# Learning an interface one mutation at a time: a minibinder on an F420-dependent oxidoreductase

## The target and its site

The target is a PPOX-class F420-dependent oxidoreductase from Actinomycetota, and the sequence shown may be only one domain of it. Enzymes of this family use the deazaflavin cofactor F420 in redox chemistry.

Target sequence: MTAMSAIADEKYLQLTTFTRDGTPKQVPVWVVGMGDGTLGFTTALDTWKVKRIRHTPGVELVPSNARGVPKDGATPVEGTAEVVTGSRYEEILSRVKAKYGWQVGVVRFIAKLRRQEAVNCAVVVTLDS

The site combines greasy and charged surface. A helical stretch supplies Trp102, Gln103, Gly105, Val106, Val107, Phe109, Ile110, Leu113 and Arg114. Beside it lie Pro28 and Val29 on a strand, and Lys11, Tyr12, Trp30, Ala66 and Arg67 in loops.

The binder is a 63-residue minibinder with three helices. Helices 2 and 3 make most of the contacts, while the end of helix 1 and the loop after it sit near Ile110 and Arg114.

Starting binder: SEEKMKKLKKLIKDFLENPSEDSPEINEFFQQIEELMPNGEPKLIEEAFKEVYGEMKDLEKEQ

The predicted pose of the binder on its target:
């Protein structure tokens, strides 16, 4: 079993992205395995994590709880992130919907209520092993 | 049951009165719902959301 298989089964990962000067920024993400050894998650295009990935594609992932706090004993895994749109985004979104189910619908409903429907994208992470 | 639905509506109301777009808060909210509704009843959850939201919008119109 590879590290990719175990990490792809986690409900939440802490994603670490970096500012240009190397400052880590951490958020929880909903992750899916892509079946080819990569991971995917969806996010709004107009976010700081996307901006950071575009200039600094090196990222870290670690299994976490819902709040994004790493699980005891978990070791971060390094990877390279790529922002994707179009059909690649739709494939990742489909996998996210399959894994997270009704939660995707609620998030979209809340965004509609707040009139904060954003343009979405996805991120593909290729792990360094 | 009726008690579970009452608790579900209270959770939704508390969240919607102080909504957060931050992923940690919404994930915790989802965990609270899953603990209350372990069988995954998405239609009931959706109906509860619509009911609470409608009540909140009616109150806003009277202010």
């Amino acid at each position: 079993m590879t590290a990719m298989s175990a990490i792809a089964d986690e409900k939440y990962l802490q994603l670490t992205t970096f500012t240009r000067d190397g400052t880590p920024k951490q958020v929880p993400v909903w992750v899916v395995g892509m079946g080819d050894g990569t991971l995917g998650f969806t996010t709004a295009l107009d976010t700081w994590k996307v901006k950071r990935i575009r200039h600094t594609p090196g990222v870290e992932l670690v299994p976490s709880n819902a709040r994004g706090v790493p699980k005891d004993g978990a070791t971060p895994v390094e990877g390279t992130a790529e922002v994707v749109t179009g059909s690649r985004y739709e494939e990742i979104l489909s996998r996210v919907k399959a894994k997270y189910g009704w939660q995707v619908g609620v998030v979209r409903f809340i965004a509609k209520l707040r009139r904060q429907e954003a343009v979405n994208c996805a991120v593909v992470v290729t792990l360094d092993s | 049951s009726e008690e579970k639905m009452k608790k579900l509506k209270k959770l939704i109301k508390d969240f919607l009165e102080n909504p957060s777009e931050d992923s940690p808060e919404i994930n915790e909210f989802f965990q609270q719902i899953e603990e209350l509704m372990p069988n995954g009843e998405p239609k009931l959850i959706e109906e509860a959301f619509k009911e609470v939201y409608g009540e909140m919008k009616d109150l806003e119109k009277e202010q």

Each variant below was built on the best-ranked design so far, called the reference. Structures and binding effects alike are computed predictions; nothing here was measured in a laboratory.

## Helix 3 against Phe109

The first variant was I33E/F49V. In the reference, the binder's Ile33, on helix 2, packed against the target's Trp102, and Phe49, on helix 3, lay against Val106 and Phe109. The pair was predicted to be harmful, and the reference stayed. The model did not place this variant reliably, so its new contacts cannot be read. One likely factor is the charge that Glu33 would bring to an aromatic surface, though the two mutations were not separated.

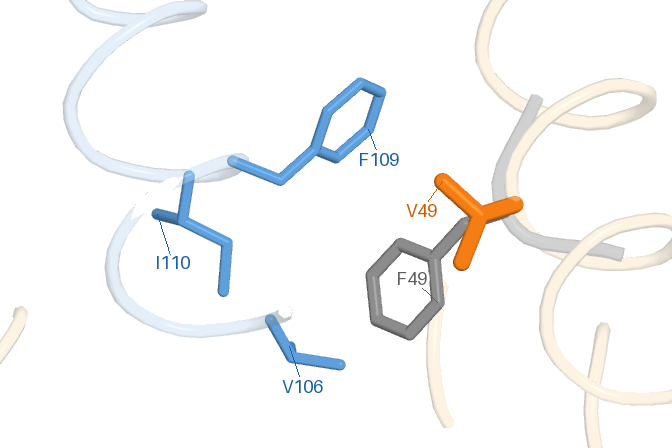
Close-up of F49V near the target's Val106, Phe109 and Ile110, with the old side chain in gray, the new one in orange and the target's residues in blue. Dashes in these pictures mark polar contacts in a single prediction; only those that persist from model to model count as bonds in the text.

The next variant, F49L, changed only the helix 3 position, where Phe49 still touched Val106 and Phe109. It ranked better and became the reference. Leu49 packed on Phe109 and Ile110, and nearby Ile45 and Glu46 gained contacts with Val106 and Phe109 respectively. A smaller but still greasy side chain probably let this part of helix 3 settle more closely.

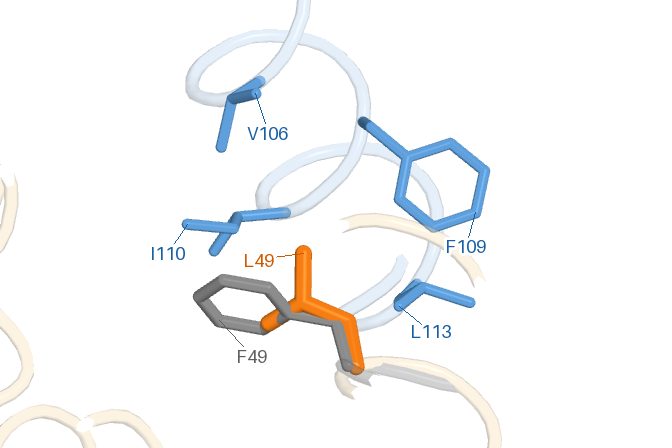
Close-up of F49L with the target's Val106, Phe109, Ile110 and Leu113.

## Arg67 and the start of helix 2

E28I replaced a helix 2 residue that both packed against the target's Arg67 and formed a salt bridge with it. The variant was computed to be favorable and was carried forward. Ile28 kept the packing but gave up the salt bridge. Perhaps the greasy contact with the long arginine side chain was worth more here than the charge pair.

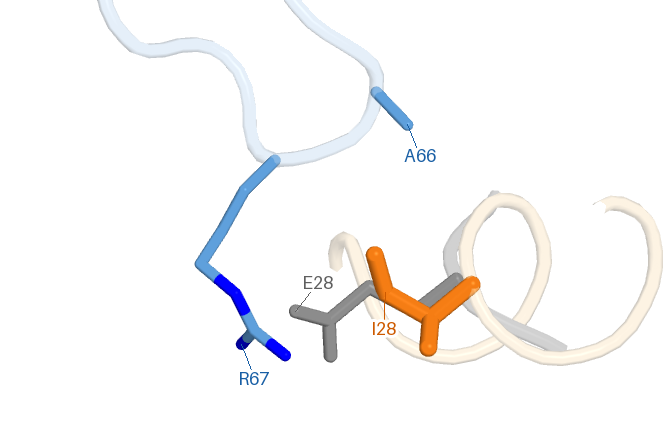
Close-up of E28I beside the target's Ala66 and Arg67.

L16V sat at the end of helix 1, where Leu16 only grazed Arg114. The prediction hardly moved, so the reference was kept. Val16 grazed the same arginine, and a small change between two greasy residues at the rim would be expected to matter little.

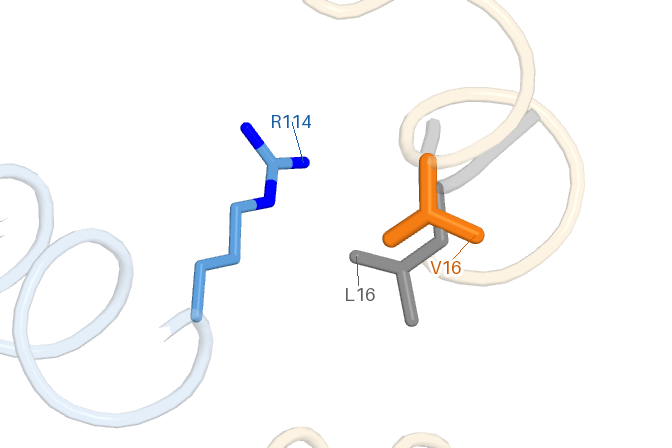
Close-up of L16V near the target's Arg114.

P24Q altered the first turn of helix 2, where Pro24 rested on Arg67. By itself this mutation was predicted to be strongly harmful, and it was dropped. The variant had no dependable modelled pose, so the contacts do not explain the size of the drop.

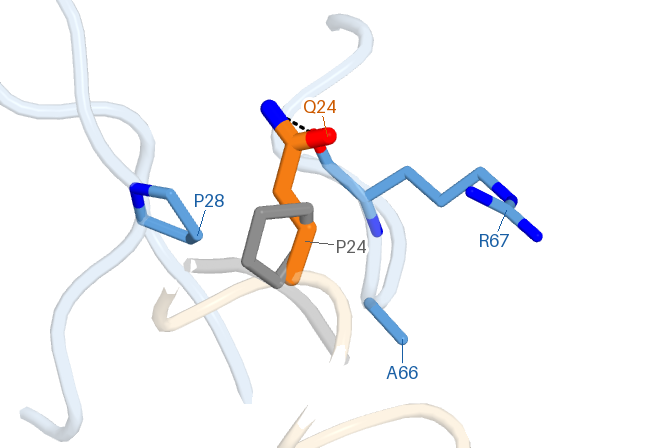
Close-up of P24Q with the target's Pro28, Ala66 and Arg67.

P19N/I28W paired a loop position with helix 2. Pro19 had packed on Arg114, and Ile28 on Arg67. The variant ranked about level with the reference, which stayed in place. Trp28 covered Ala66 and Arg67 and added a backbone-to-backbone hydrogen bond with Ala66, but Asn19 had little contact with Arg114, and Phe15 lost its packing on Ile110 and Arg114. These gains and losses may roughly cancel.

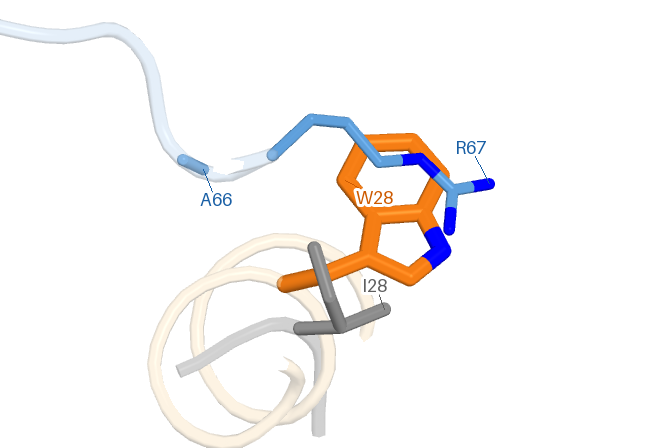
Close-up of I28W beside the target's Ala66 and Arg67.

## Between the helices: Trp102 and Phe109

F29H/E46K touched both main helices. Phe29, on helix 2, made only marginal contact with Ile110, while Glu46, on helix 3, packed on Phe109. Together the mutations were computed to be highly unfavorable, and neither was kept. With no trustworthy pose, the cause stays open; the swap of a negative for a positive charge at position 46 is one candidate.

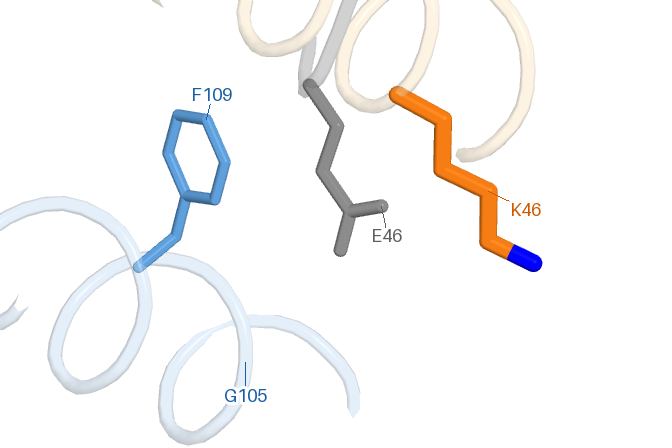
Close-up of E46K near the target's Gly105 and Phe109.

I33A/E46R returned to two of these positions, with Ile33 on Trp102 and Glu46 on Phe109. This variant ranked worse, and the reference was retained. Neither new side chain held a steady contact with the target, and the binder's Lys50 also lost its packing on Phe109. Alanine is probably too small to fill the space isoleucine occupied against Trp102, but the share of each mutation is unknown.

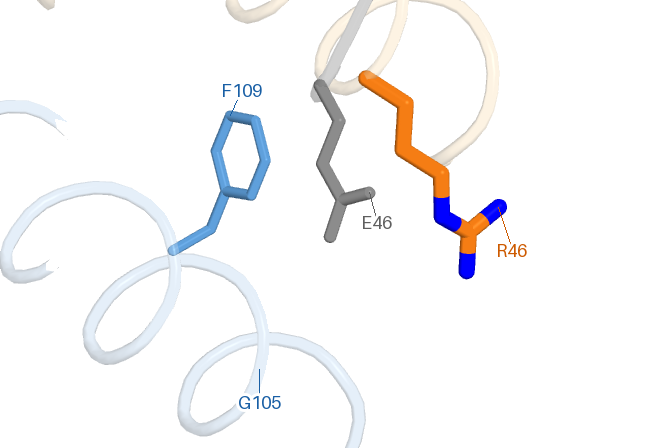
Close-up of E46R near the target's Gly105 and Phe109.

## The loop and the first turn of helix 2

P19E/S23Q/P24Q changed the stretch leading into helix 2. Pro19 packed on Arg114, Pro24 on Arg67, and Ser23 had no lasting contact with the target. The trio was predicted to be helpful, and all three mutations were carried forward. Gln23 now lay on Pro28, and Gln24 on both Pro28 and Arg67, though Glu19 scarcely met Arg114. The longer glutamine side chains may reach the strand better. Since P24Q had fared badly alone, its effect appears to depend on its surroundings.

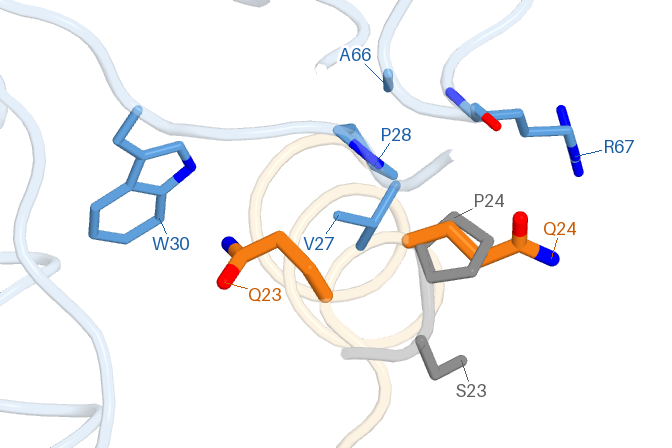
Close-up of S23Q and P24Q with the target's Val27, Pro28, Trp30, Ala66 and Arg67.

## Lys11, Arg114 and the edges of the site

E34Y/L49M joined a polar position on helix 2 to a greasy one on helix 3. Glu34 formed a salt bridge with the target's Lys11 and a hydrogen bond to Gln103; Leu49 packed on Phe109 and Ile110. The modelled interaction became much weaker, and the reference did not change. The pose was too uncertain to interpret, but tyrosine cannot replace glutamate's negative charge opposite Lys11, which may be part of the reason.

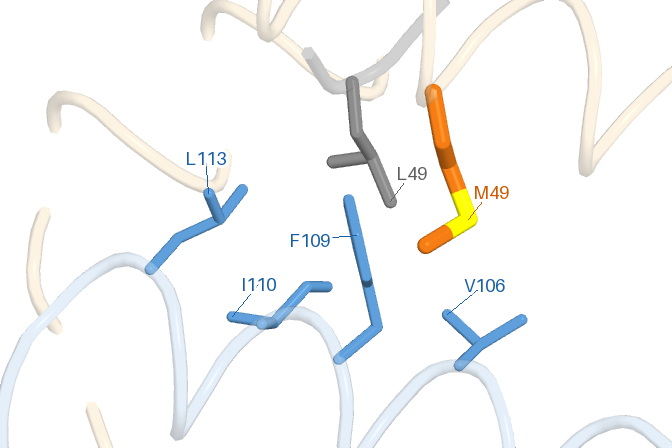
Close-up of L49M with the target's Val106, Phe109, Ile110 and Leu113.

E21L/K50E combined a loop residue with one on helix 3. Glu21 had only slight contact with Gln116, whereas Lys50 packed on Phe109. The variant ranked better, and both mutations entered the reference. Leu21 packed on Ala111, while Glu50 only skimmed Phe109 and Leu113. The backbones of Asn18 and Glu19 also gained hydrogen bonds to Arg114, and Glu19's another to Gln116. A greasy side chain at position 21 plausibly suits Ala111, though the pair was not split.

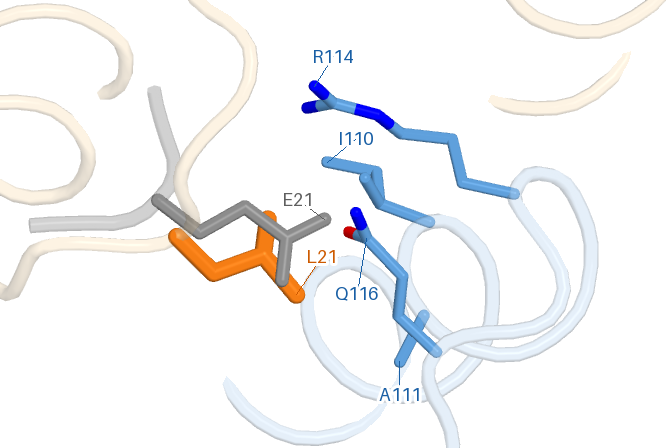
Close-up of E21L near the target's Ile110, Ala111, Arg114 and Gln116.

I26F/Q31E fell on helix 2. Ile26 packed on Trp30 and Val107, and Gln31 merely brushed Ala66. The pair was computed to be favorable and became part of the reference. Phe26 lay against Val107 and Ile110, while Glu31 formed a salt bridge with Lys11, a hydrogen bond to Tyr12, and packing on Tyr12 and Ala66. The new charge pairing with Lys11 is a likely contributor, even though the loop's backbone hydrogen bonds to Arg114 and Gln116 were lost.

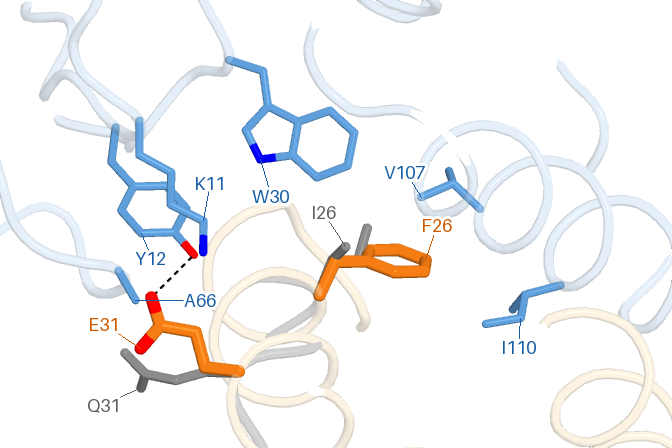
Close-up of I26F and Q31E with the target's Lys11, Tyr12, Trp30, Ala66, Val107 and Ile110.

## The length of helix 2

F29L revisited the residue that hardly met Ile110. It was predicted to be harmful, and Phe29 stayed. Leu29 had the same marginal contact; Glu34 gained packing on Trp102, while Gln24 lost its packing on Pro28. These modest shifts do not clearly account for the result.

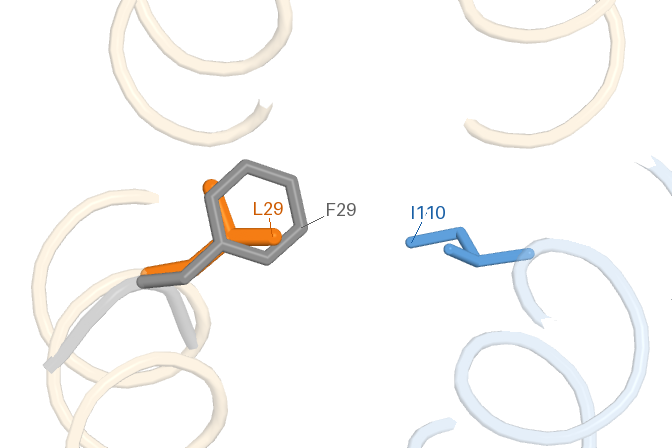
Close-up of F29L near the target's Ile110.

Q23Y/E34L/Y53F spanned two helices. Gln23 packed on Pro28 and Trp30, Glu34 held its salt bridge with Lys11 and hydrogen bond to Gln103, and Tyr53, on helix 3, packed on Leu113 and Arg114. The variant ranked far worse, leaving the reference as it was. No reliable pose emerged. Leucine at position 34 removes the charge facing Lys11, a plausible but unisolated cause.

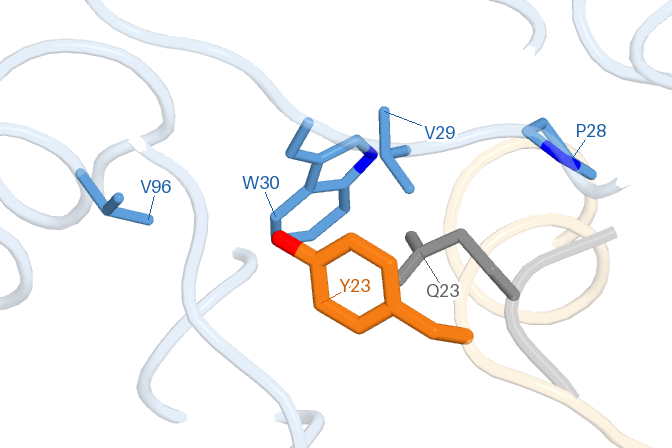
Close-up of Q23Y near the target's Pro28, Val29, Trp30 and Val96.

F26L/F30S trimmed two aromatic residues. Phe26 packed on Val107 and Ile110; Phe30 met Trp30, Trp102, Gln103, Val106 and Val107. Together the mutations were predicted to be severely harmful and were rejected. Leu26 kept only Val107, and Ser30 made just faint contact with Trp102 and Gln103. Serine is small and polar, so it probably cannot fill the greasy space left by phenylalanine.

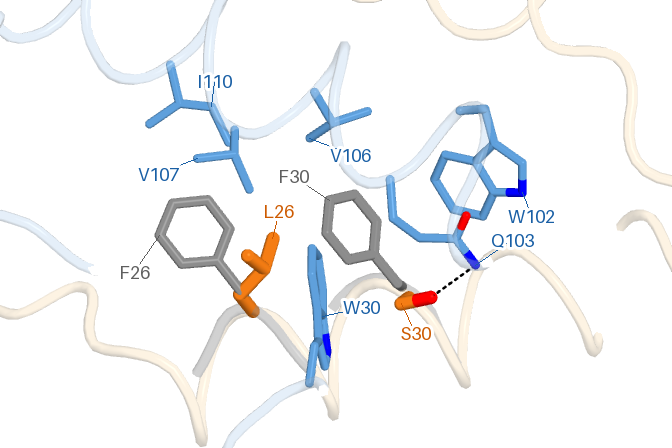
Close-up of F26L and F30S with the target's Trp30, Trp102, Gln103, Val106, Val107 and Ile110.

I28A/E31V/I45R affected Ile28 on Arg67, Glu31 with its polar contacts to Lys11 and Tyr12, and Ile45 on Trp102 and Val106. This variant was computed to be far less favorable, and the reference stood. Its pose could not be trusted. Placing a charged arginine where isoleucine met a greasy surface may have hurt, but so may either of the other changes.

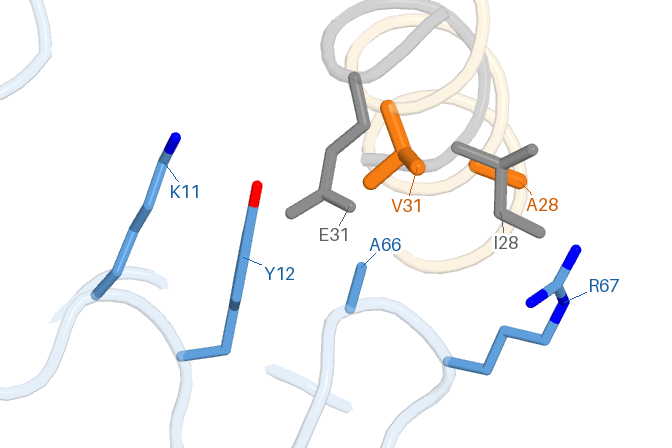
Close-up of I28A and E31V beside the target's Lys11, Tyr12, Ala66 and Arg67.

## The design that ranked best

The best-ranked design is therefore the reference that came out of I26F/Q31E. It carries P19E, E21L, S23Q, P24Q, I26F, E28I, Q31E, F49L and K50E, and its predicted binding is far better than the starting binder's.

Final binder: SEEKMKKLKKLIKDFLENESLDQQEFNIFFEQIEELMPNGEPKLIEEALEEVYGEMKDLEKEQ

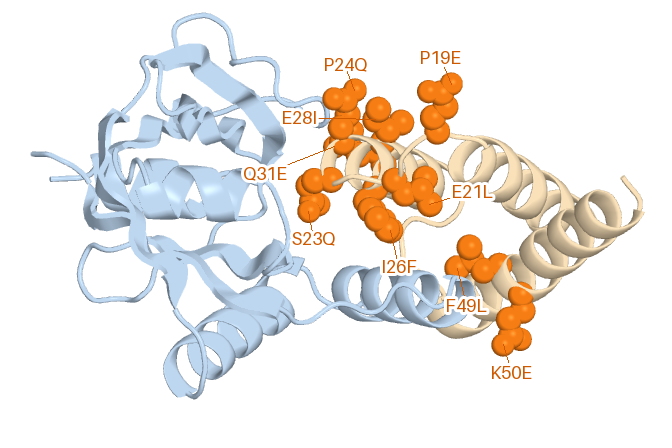
The whole final complex, with the target in pale blue, the binder in pale orange, and the side chains that differ from the start as orange spheres.

## What this target wants from a binder

The predictions favor a greasy core on helices 2 and 3. Phe30 reaches the most target residues, from Trp30 to Val107, and wants to stay large and aromatic, although its serine replacement was tested only alongside F26L. Ile33 and Ile45 suit Trp102; charge at either position, or a small alanine at 33, appeared only in variants that ranked worse. At position 49, leucine beat phenylalanine in a clean comparison. Valine and methionine there came only in losing pairs, so they remain unresolved.

Around that core, negative charge should face Lys11. Glu34 is best kept, since both uncharged replacements came in variants that ranked far worse, and Glu31 arrived in a favorable pair. Glu46 also looks worth keeping beside Phe109, as both positively charged substitutes belonged to losing pairs.

Arg67 is a caution against pairing charges by reflex: isoleucine at position 28 outranked a glutamate that already had a salt bridge. At the start of helix 2, glutamines at 23 and 24 work as part of a set, but P24Q alone was unfavorable. Phe29 deserves protection despite its slight target contact, while position 16 tolerates a swap between leucine and valine. The broad advice is to keep the center greasy and well filled, put acids opposite Lys11, and test coupled positions together as well as singly.